Researcher: The target is a superfamily II RNA helicase from Actinomycetota, possibly just one domain of it. Its site is mostly helical, with exposed hydrophobic side chains among acidic residues and arginines. The starting design is a 67-residue minibinder.

Target sequence: METRHRTPEVSLREVFLRATEGLPGVAGRDYRGAVVAEALGYLQEGFGAHYATQQAASDDAILVGDHAYALAVETIARLDEPRFVGVASRMIRDGAGEISRGNSVAISLWTPHLAQLLGIISGEGEERSKERIKDAIVEVTDDAQ

Starting binder: MDEKEREVAKLLARIAKWFRENNKSEKYKDDYPTAYEVFRNALERFRDKFGDDYDDFVVELEAILDA

A model of the two together, with the target as the first chain:
Amino acid sequence: METRHRTPEVSLREVFLRATEGLPGVAGRDYRGAVVAEALGYLQEGFGAHYATQQAASDDAILVGDHAYALAVETIARLDEPRFVGVASRMIRDGAGEISRGNSVAISLWTPHLAQLLGIISGEGEERSKERIKDAIVEVTDDAQ
Amino acid sequence: MDEKEREVAKLLARIAKWFRENNKSEKYKDDYPTAYEVFRNALERFRDKFGDDYDDFVVELEAILDA
């Protein structure tokens, strides 16, 4: 009895929402946090669909994943801030790279990218933003228990 | 191709166009051509799946990409 259940994947959307809520002052209520989190949910859906294709050779899953990537970019582009789109494009590239190597895309891979997105909203430096993202990952993981 | 599939293909084309047009961003110039390729490849997957139905639609996609 080696496997019981797949552990639910930690949600990028929830991690980013948690990290945004932790920001001091008005930044914690910035509407851009929710929009970025929504886009991250679409990205995670895309990664999952493409990974399933690598394991199951399903053409339909690839197209679902492509659609999710497009929804992610469209969502984040509504903020009219090219930096958000730039980070999302790097996430798509890096996720595709992991999947092509046969790896599922673990949430810890995204700490630098999530920190960059958060820093655009918060104005805080990259190291502080990374600490907030790491804390949020722990908190969301613990809440999923 | 049904209407939902046509709308998905149009969205992919708009996103590919966006990355192509913004490929000169000082901060992200190395990333945008790669992202463009992801969405261009997605459109090729649509073509491979839908064949002649895609070809009947391609003029509309090219108008989006060239606008």

Modeller: All structures and binding outcomes here are computed, and none has been checked by experiment. Each variant is compared with the baseline, the best design so far.

Researcher: What happens with I to L at position 15 and R to V at 45 in the binder?

Modeller: The pair is predicted to impair binding, and no reliable pose emerges. In helix 1, I15 rests against target A70, V73 and E74. In helix 2, R45 forms a salt bridge with target D66. Valine cannot keep that bridge, a plausible cost, though the mutations aren't separated.

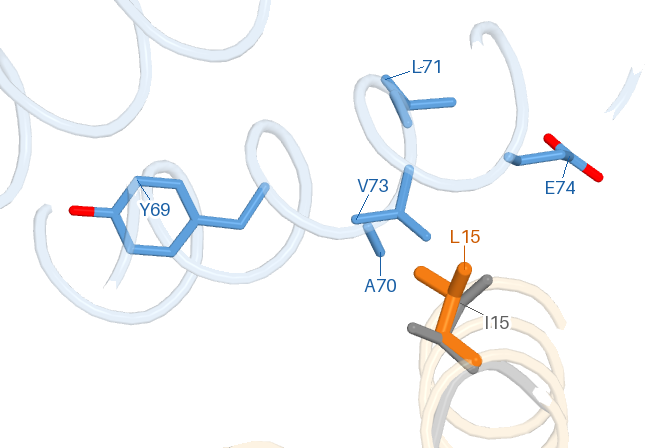
I to L at position 15, overlaid on the baseline pose near target A70, V73 and E74, with the old side chain gray, the new one orange and target residues blue. Each close-up shows one of several predicted models, with close polar atoms joined by dashes; the description keeps to bonds found in a majority of the models.

Researcher: And L to Q at position 12 with F to Y at 39?

Modeller: Predicted affinity falls, and the placement becomes uncertain. L12 touches target D66, while F39 sits against target Y69, A70 and V73. Both mutations add polar groups, which may be costly to bury there.

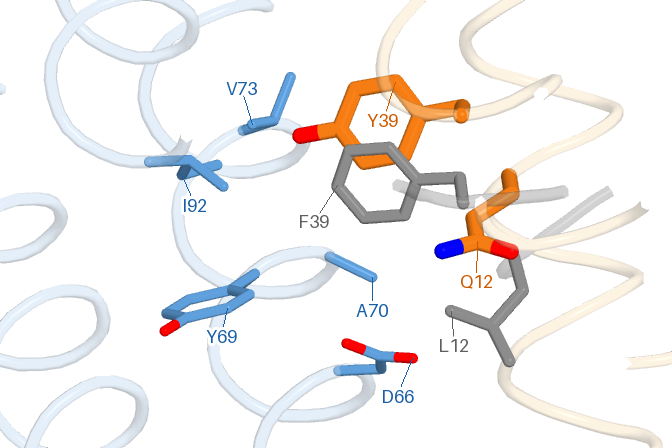
F to Y at 39 and L to Q at 12, near target D66, Y69, A70 and V73.

Researcher: What about L to H at position 12, Y to W at 28, V to D at 38 and K to E at 49?

Modeller: That ranks lower, with no dependable pose. Besides altering L12 and enlarging loop residue Y28, which meets target R83 and G86, it introduces acids. D38 replaces a hydrophobic contact with target I92, and E49 could repel target D60, the salt-bridge partner of K49.

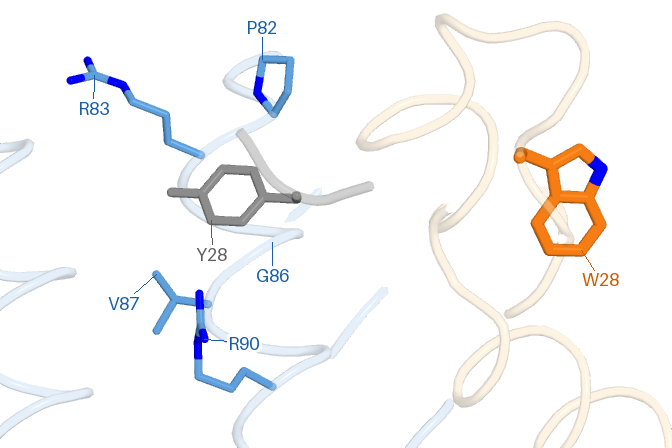
Y to W at 28, overlaid on the baseline pose near target R83 and G86.

Researcher: Y to K at position 32 and K to V at 49?

Modeller: The predicted effect is negative, and the docking is unresolved. Y32, early in helix 2, hydrogen-bonds to the backbone of target P82. Lysine may not reproduce that bond, and V49 has no charge to offer target D60.

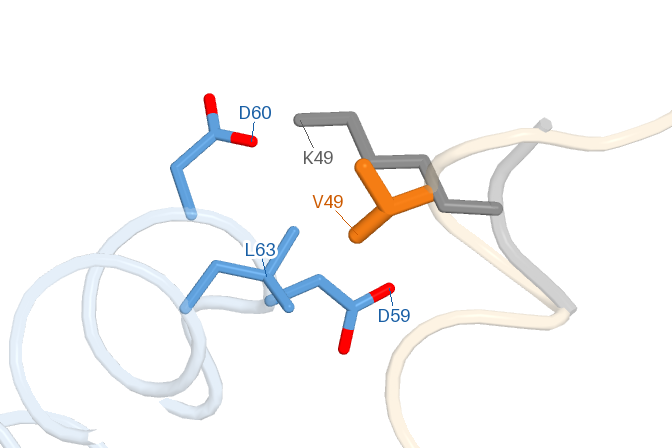
K to V at 49, overlaid on the baseline pose near target D60 and L63.

Researcher: How about L to K at position 11, I to E at 15, A to G at 35 and F to K at 46?

Modeller: These are expected to reduce affinity, leaving no credible pose. L11 and I15 cover the patch around target A70, and F46 meets target L63, so charges probably spoil hydrophobic packing. A35 only grazes target S89, but glycine could loosen helix 2.

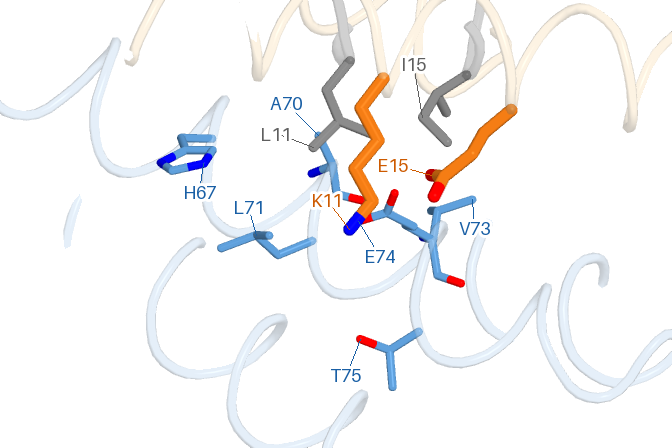
I to E at 15 and L to K at 11, overlaid on the baseline pose near target A70, L71, V73 and E74.

Researcher: R to K at position 45 with K to I at 49?

Modeller: It ranks lower, and its position is unclear. Lysine keeps the charge facing target D66 but has different reach and hydrogen bonding. Isoleucine rules out the bridge to target D60. Either could matter.

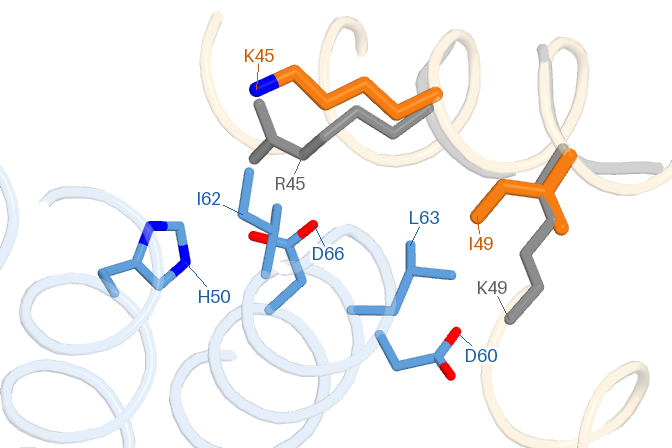
R to K at 45 and K to I at 49, overlaid on the baseline pose near target D60, I62, L63 and D66.

Researcher: Take F to M at position 19, Y to Q at both 28 and 32, and R to L at 45.

Modeller: Predicted affinity drops, without a trustworthy pose. F19, in helix 1, lies against target V73, V85 and S89. Trading aromatic rings for flexible chains may weaken packing, and L45 cannot pair with target D66.

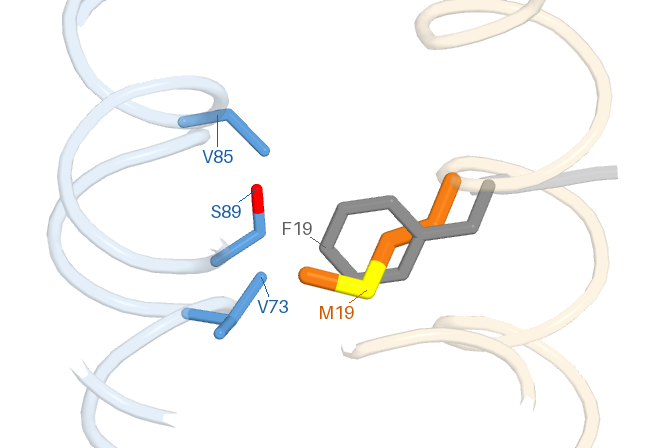
F to M at 19, near target V73, V85 and S89.

Researcher: What of L to M at position 12, I to R at 15, W to L at 18 and D to W at 31?

Modeller: The predicted effect is negative, with no settled placement. Loop residue D31 bridges to target R90 and R93, which tryptophan cannot do. R15 brings charge near target A70 and V73, and L18 offers target V85 less surface than W18. The contribution of M12 is unclear.

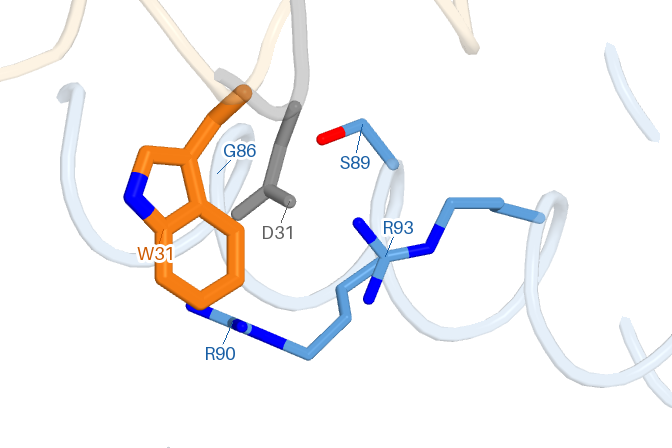
D to W at 31, overlaid on the baseline pose near target R90 and R93.

Researcher: Y to G at position 28, D to E at 30, K to R at 49 and V to E at 58?

Modeller: This is predicted to improve binding greatly and becomes the baseline. R49 keeps the bridge to target D60 and the contact with target L63. G28 gives up touching target R83 and G86, while loop position 30 and position 58 in helix 3 make no lasting contact before or after.

The pose shifts: binder K27 gains a backbone hydrogen bond to target R93, and binder D31 leaves target R90. Glycine may let the loop rearrange, but the contacts don't account for so large a gain.

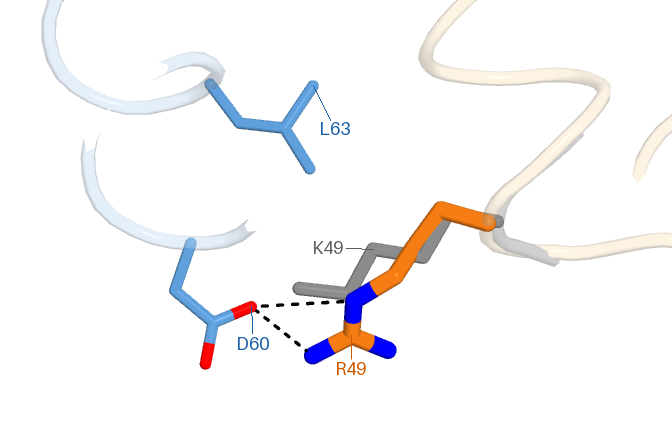
K to R at 49, near target D60 and L63.

Researcher: From there, I to T at position 15, K to H at 29, Y to S at 32 and P to K at 33?

Modeller: Predicted affinity falls sharply, and no clear pose survives. In this baseline, K29 bridges to target D94, Y32 lies along target R93, G97 and R101 and hydrogen-bonds to target E98, and P33 touches target A96. The replacements probably disrupt that cluster, while T15 offers target A70 and V73 less hydrophobic surface.

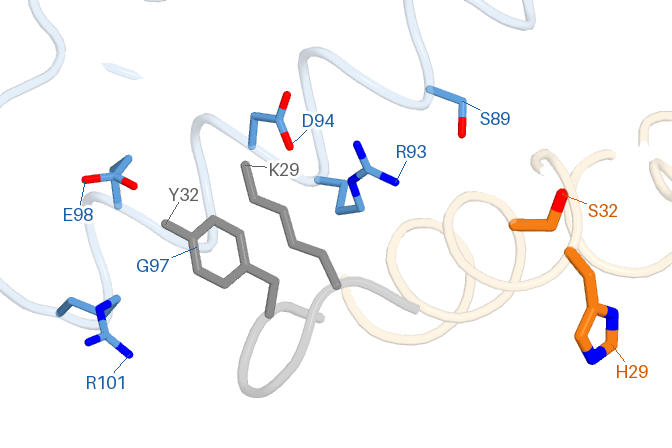
Y to S at 32 and K to H at 29, overlaid on the baseline pose near target R93, D94, E98 and R101.

Researcher: I to P at position 15 and V to A at 38?

Modeller: That ranks far lower and cannot be placed reliably. Proline probably distorts helix 1 where it faces target A70 and V73, and alanine fills less of the space V38 occupies against target Y69 and I92.

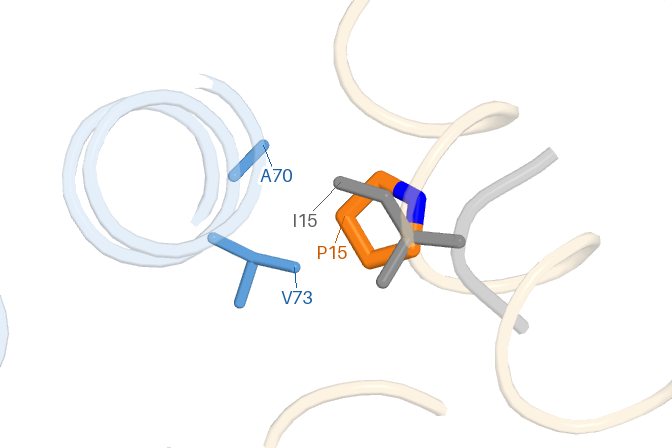
I to P at 15, overlaid on the baseline pose near target A70 and V73.

Researcher: L to I at position 12, A to I at 42, R to Y at 45 and R to F at 49?

Modeller: They are expected to reduce affinity greatly, with the pose undetermined. L12 only brushes the target, but A42 sits against target D66, where isoleucine may be crowded. The aromatic replacements remove the charges that pair with target D66 and D60.

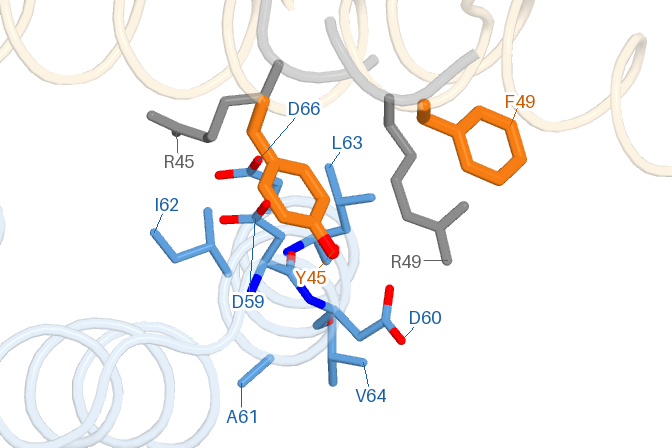
R to Y at 45 and R to F at 49, overlaid on the baseline pose near target D60, I62, L63 and D66.

Researcher: P to D at position 33 with R to Q at 45?

Modeller: The variant ranks lower. The pose shifts, D33 loses proline's contact with target A96, and Q45 holds neither target I62 nor D66. Losing the salt bridge is a plausible cause, although binder I15 also leaves target V73.

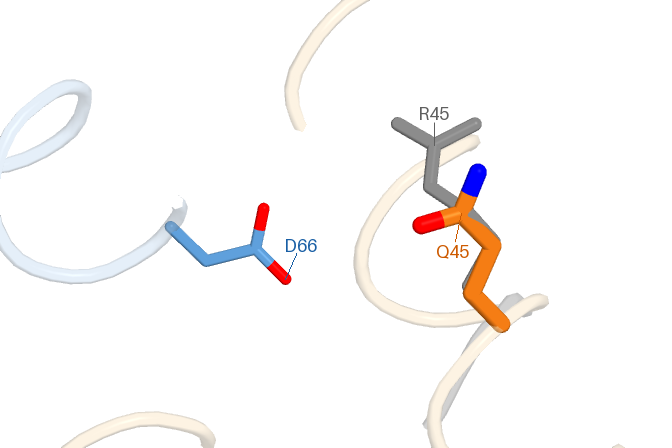
R to Q at 45 near target D66, with the old binder overlaid on the new pose.

Researcher: V to Q at position 8 and P to Q at 33?

Modeller: These are predicted to impair binding. Q8, in helix 1, still meets target H67, but Q33 lets go of target A96. As the binder shifts, its K27 and K29 leave target R93. Proline may help shape the start of helix 2.

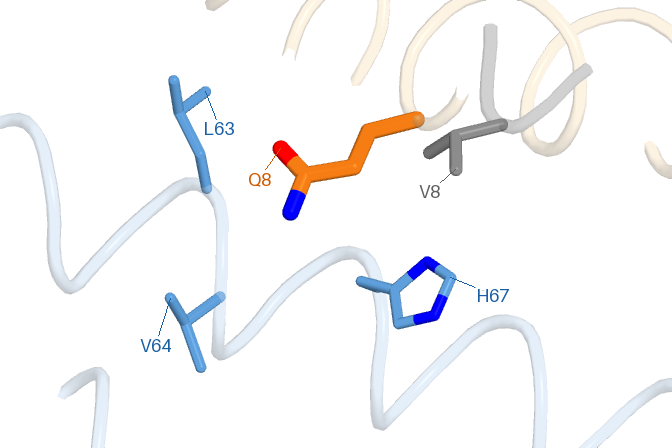
V to Q at 8, near target L63, V64 and H67.

Researcher: V to T at position 8 and I to L at 15?

Modeller: Predicted affinity rises, and both mutations carry forward. T8, similar in shape to valine, keeps target H67 and adds L63. L15 keeps target A70 and exchanges V73 for E74. In the shifted pose, binder K27 bridges to target D80. Leucine at 15 also appears in the lower-ranked first variant, so the accompanying mutations seem to matter.

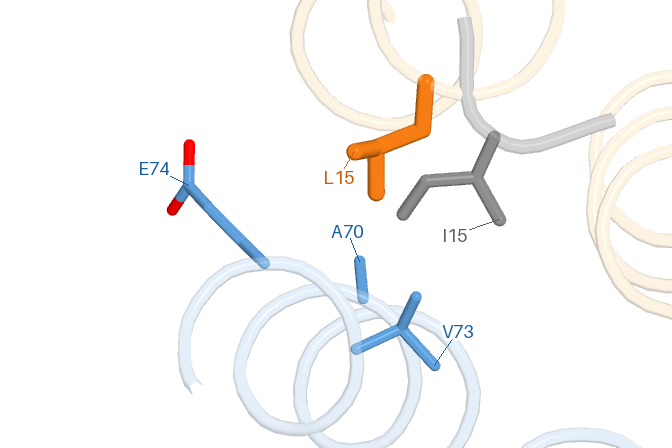
I to L at 15, near target A70, V73 and E74.

Researcher: K to E at position 27 and A to E at 63?

Modeller: The predicted effect is negative. K27 pairs with target D80 and touches P82, whereas E27 makes a backbone hydrogen bond to target R93. Reversing the charge probably helps move the binder, whose E5 and T8 leave target L63. Binder position 63, in helix 3, stays off the interface.

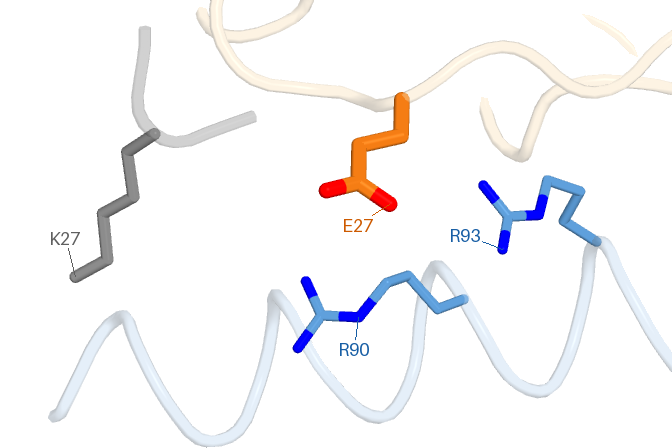
K to E at 27 near target R90 and R93, with the old binder overlaid on the new pose.

Researcher: K to F at position 4, again with A to E at 63?

Modeller: This is expected to enhance affinity and becomes the baseline. K4, early in helix 1, hardly reaches target V64, while F4 lies against target L63, V64 and H67. Covering that largely nonpolar patch is the likely benefit, since binder E63 makes no steady contact, though F4 isn't tried alone.

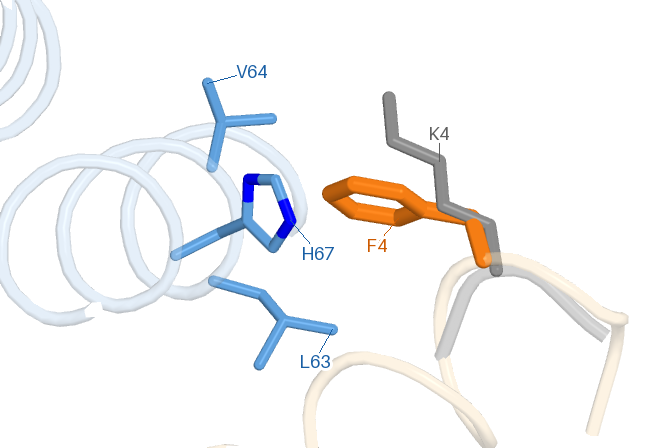
K to F at 4, near target L63, V64 and H67.

Researcher: L to M at position 12, A to K at 35, F to H at 46 and F to L at 50?

Modeller: Predicted affinity falls steeply, with no convincing pose. F46 rests on target L63, which histidine may suit less well. The other original residues only skim the target, but a long lysine at 35 could crowd target V85 and S89.

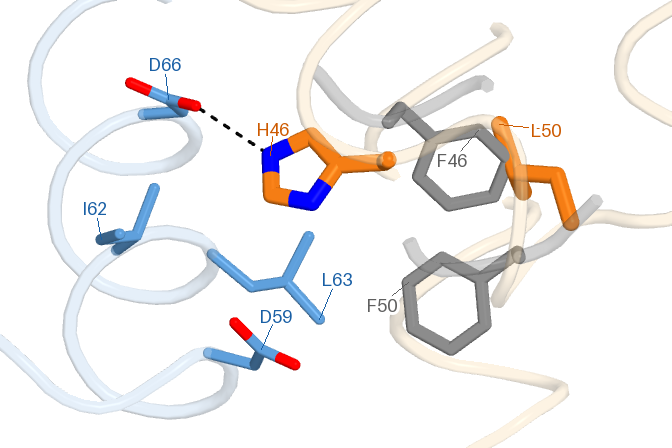
F to H at 46 and F to L at 50, near target I62, L63 and D66.

Researcher: D to Y at position 31 and F to P at 46?

Modeller: It ranks lower. Y31 retains contact with target P82, R83 and G86 but loses the bridge to R90, and binder K27 loses its bridge to target D80. P46 still touches target L63, though it may strain helix 2.

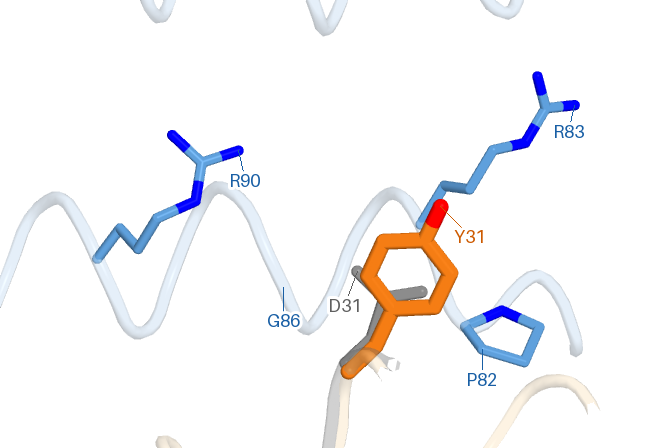
D to Y at 31, near target P82, R83, G86 and R90.

Researcher: Which design comes out best, then?

Modeller: The baseline that adds F4 and E63, also carrying T8, L15, G28, E30, R49 and E58. It ranks far higher than the start, with a confidently predicted interface.

Final binder: MDEFERETAKLLARLAKWFRENNKSEKGKEDYPTAYEVFRNALERFRDRFGDDYDDFEVELEEILDA

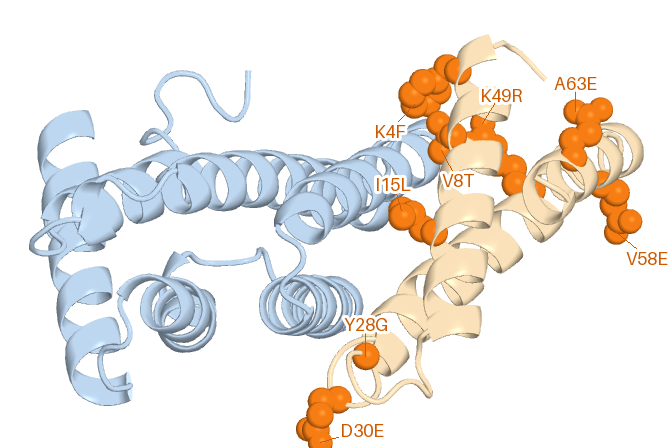
The final complex, with the target pale blue, the binder pale orange and side chains that differ from the start as orange spheres.

Researcher: What does this target want from a binder?

Modeller: The predictions favor a hydrophobic face with matching charges around it. Binder F4, the small T8 and F46 cover the area around target L63 and H67. Binder L11, L15, F19, V38 and F39 supply nonpolar side chains for target Y69, A70, V73, V85 and I92, while binder Y32 meets target P82 and V85. Binder A42 stays small beside target D66.

For charge, they favor binder R45 against target D66, R49 against D60, R14 against E74, K27 against D80 and D31 against R90. They argue against removing or reversing these charges, putting charges into the hydrophobic face, crowding binder positions 35 and 42, or placing proline within the contacting helices. Because the mutations come in groups, these preferences remain inferences.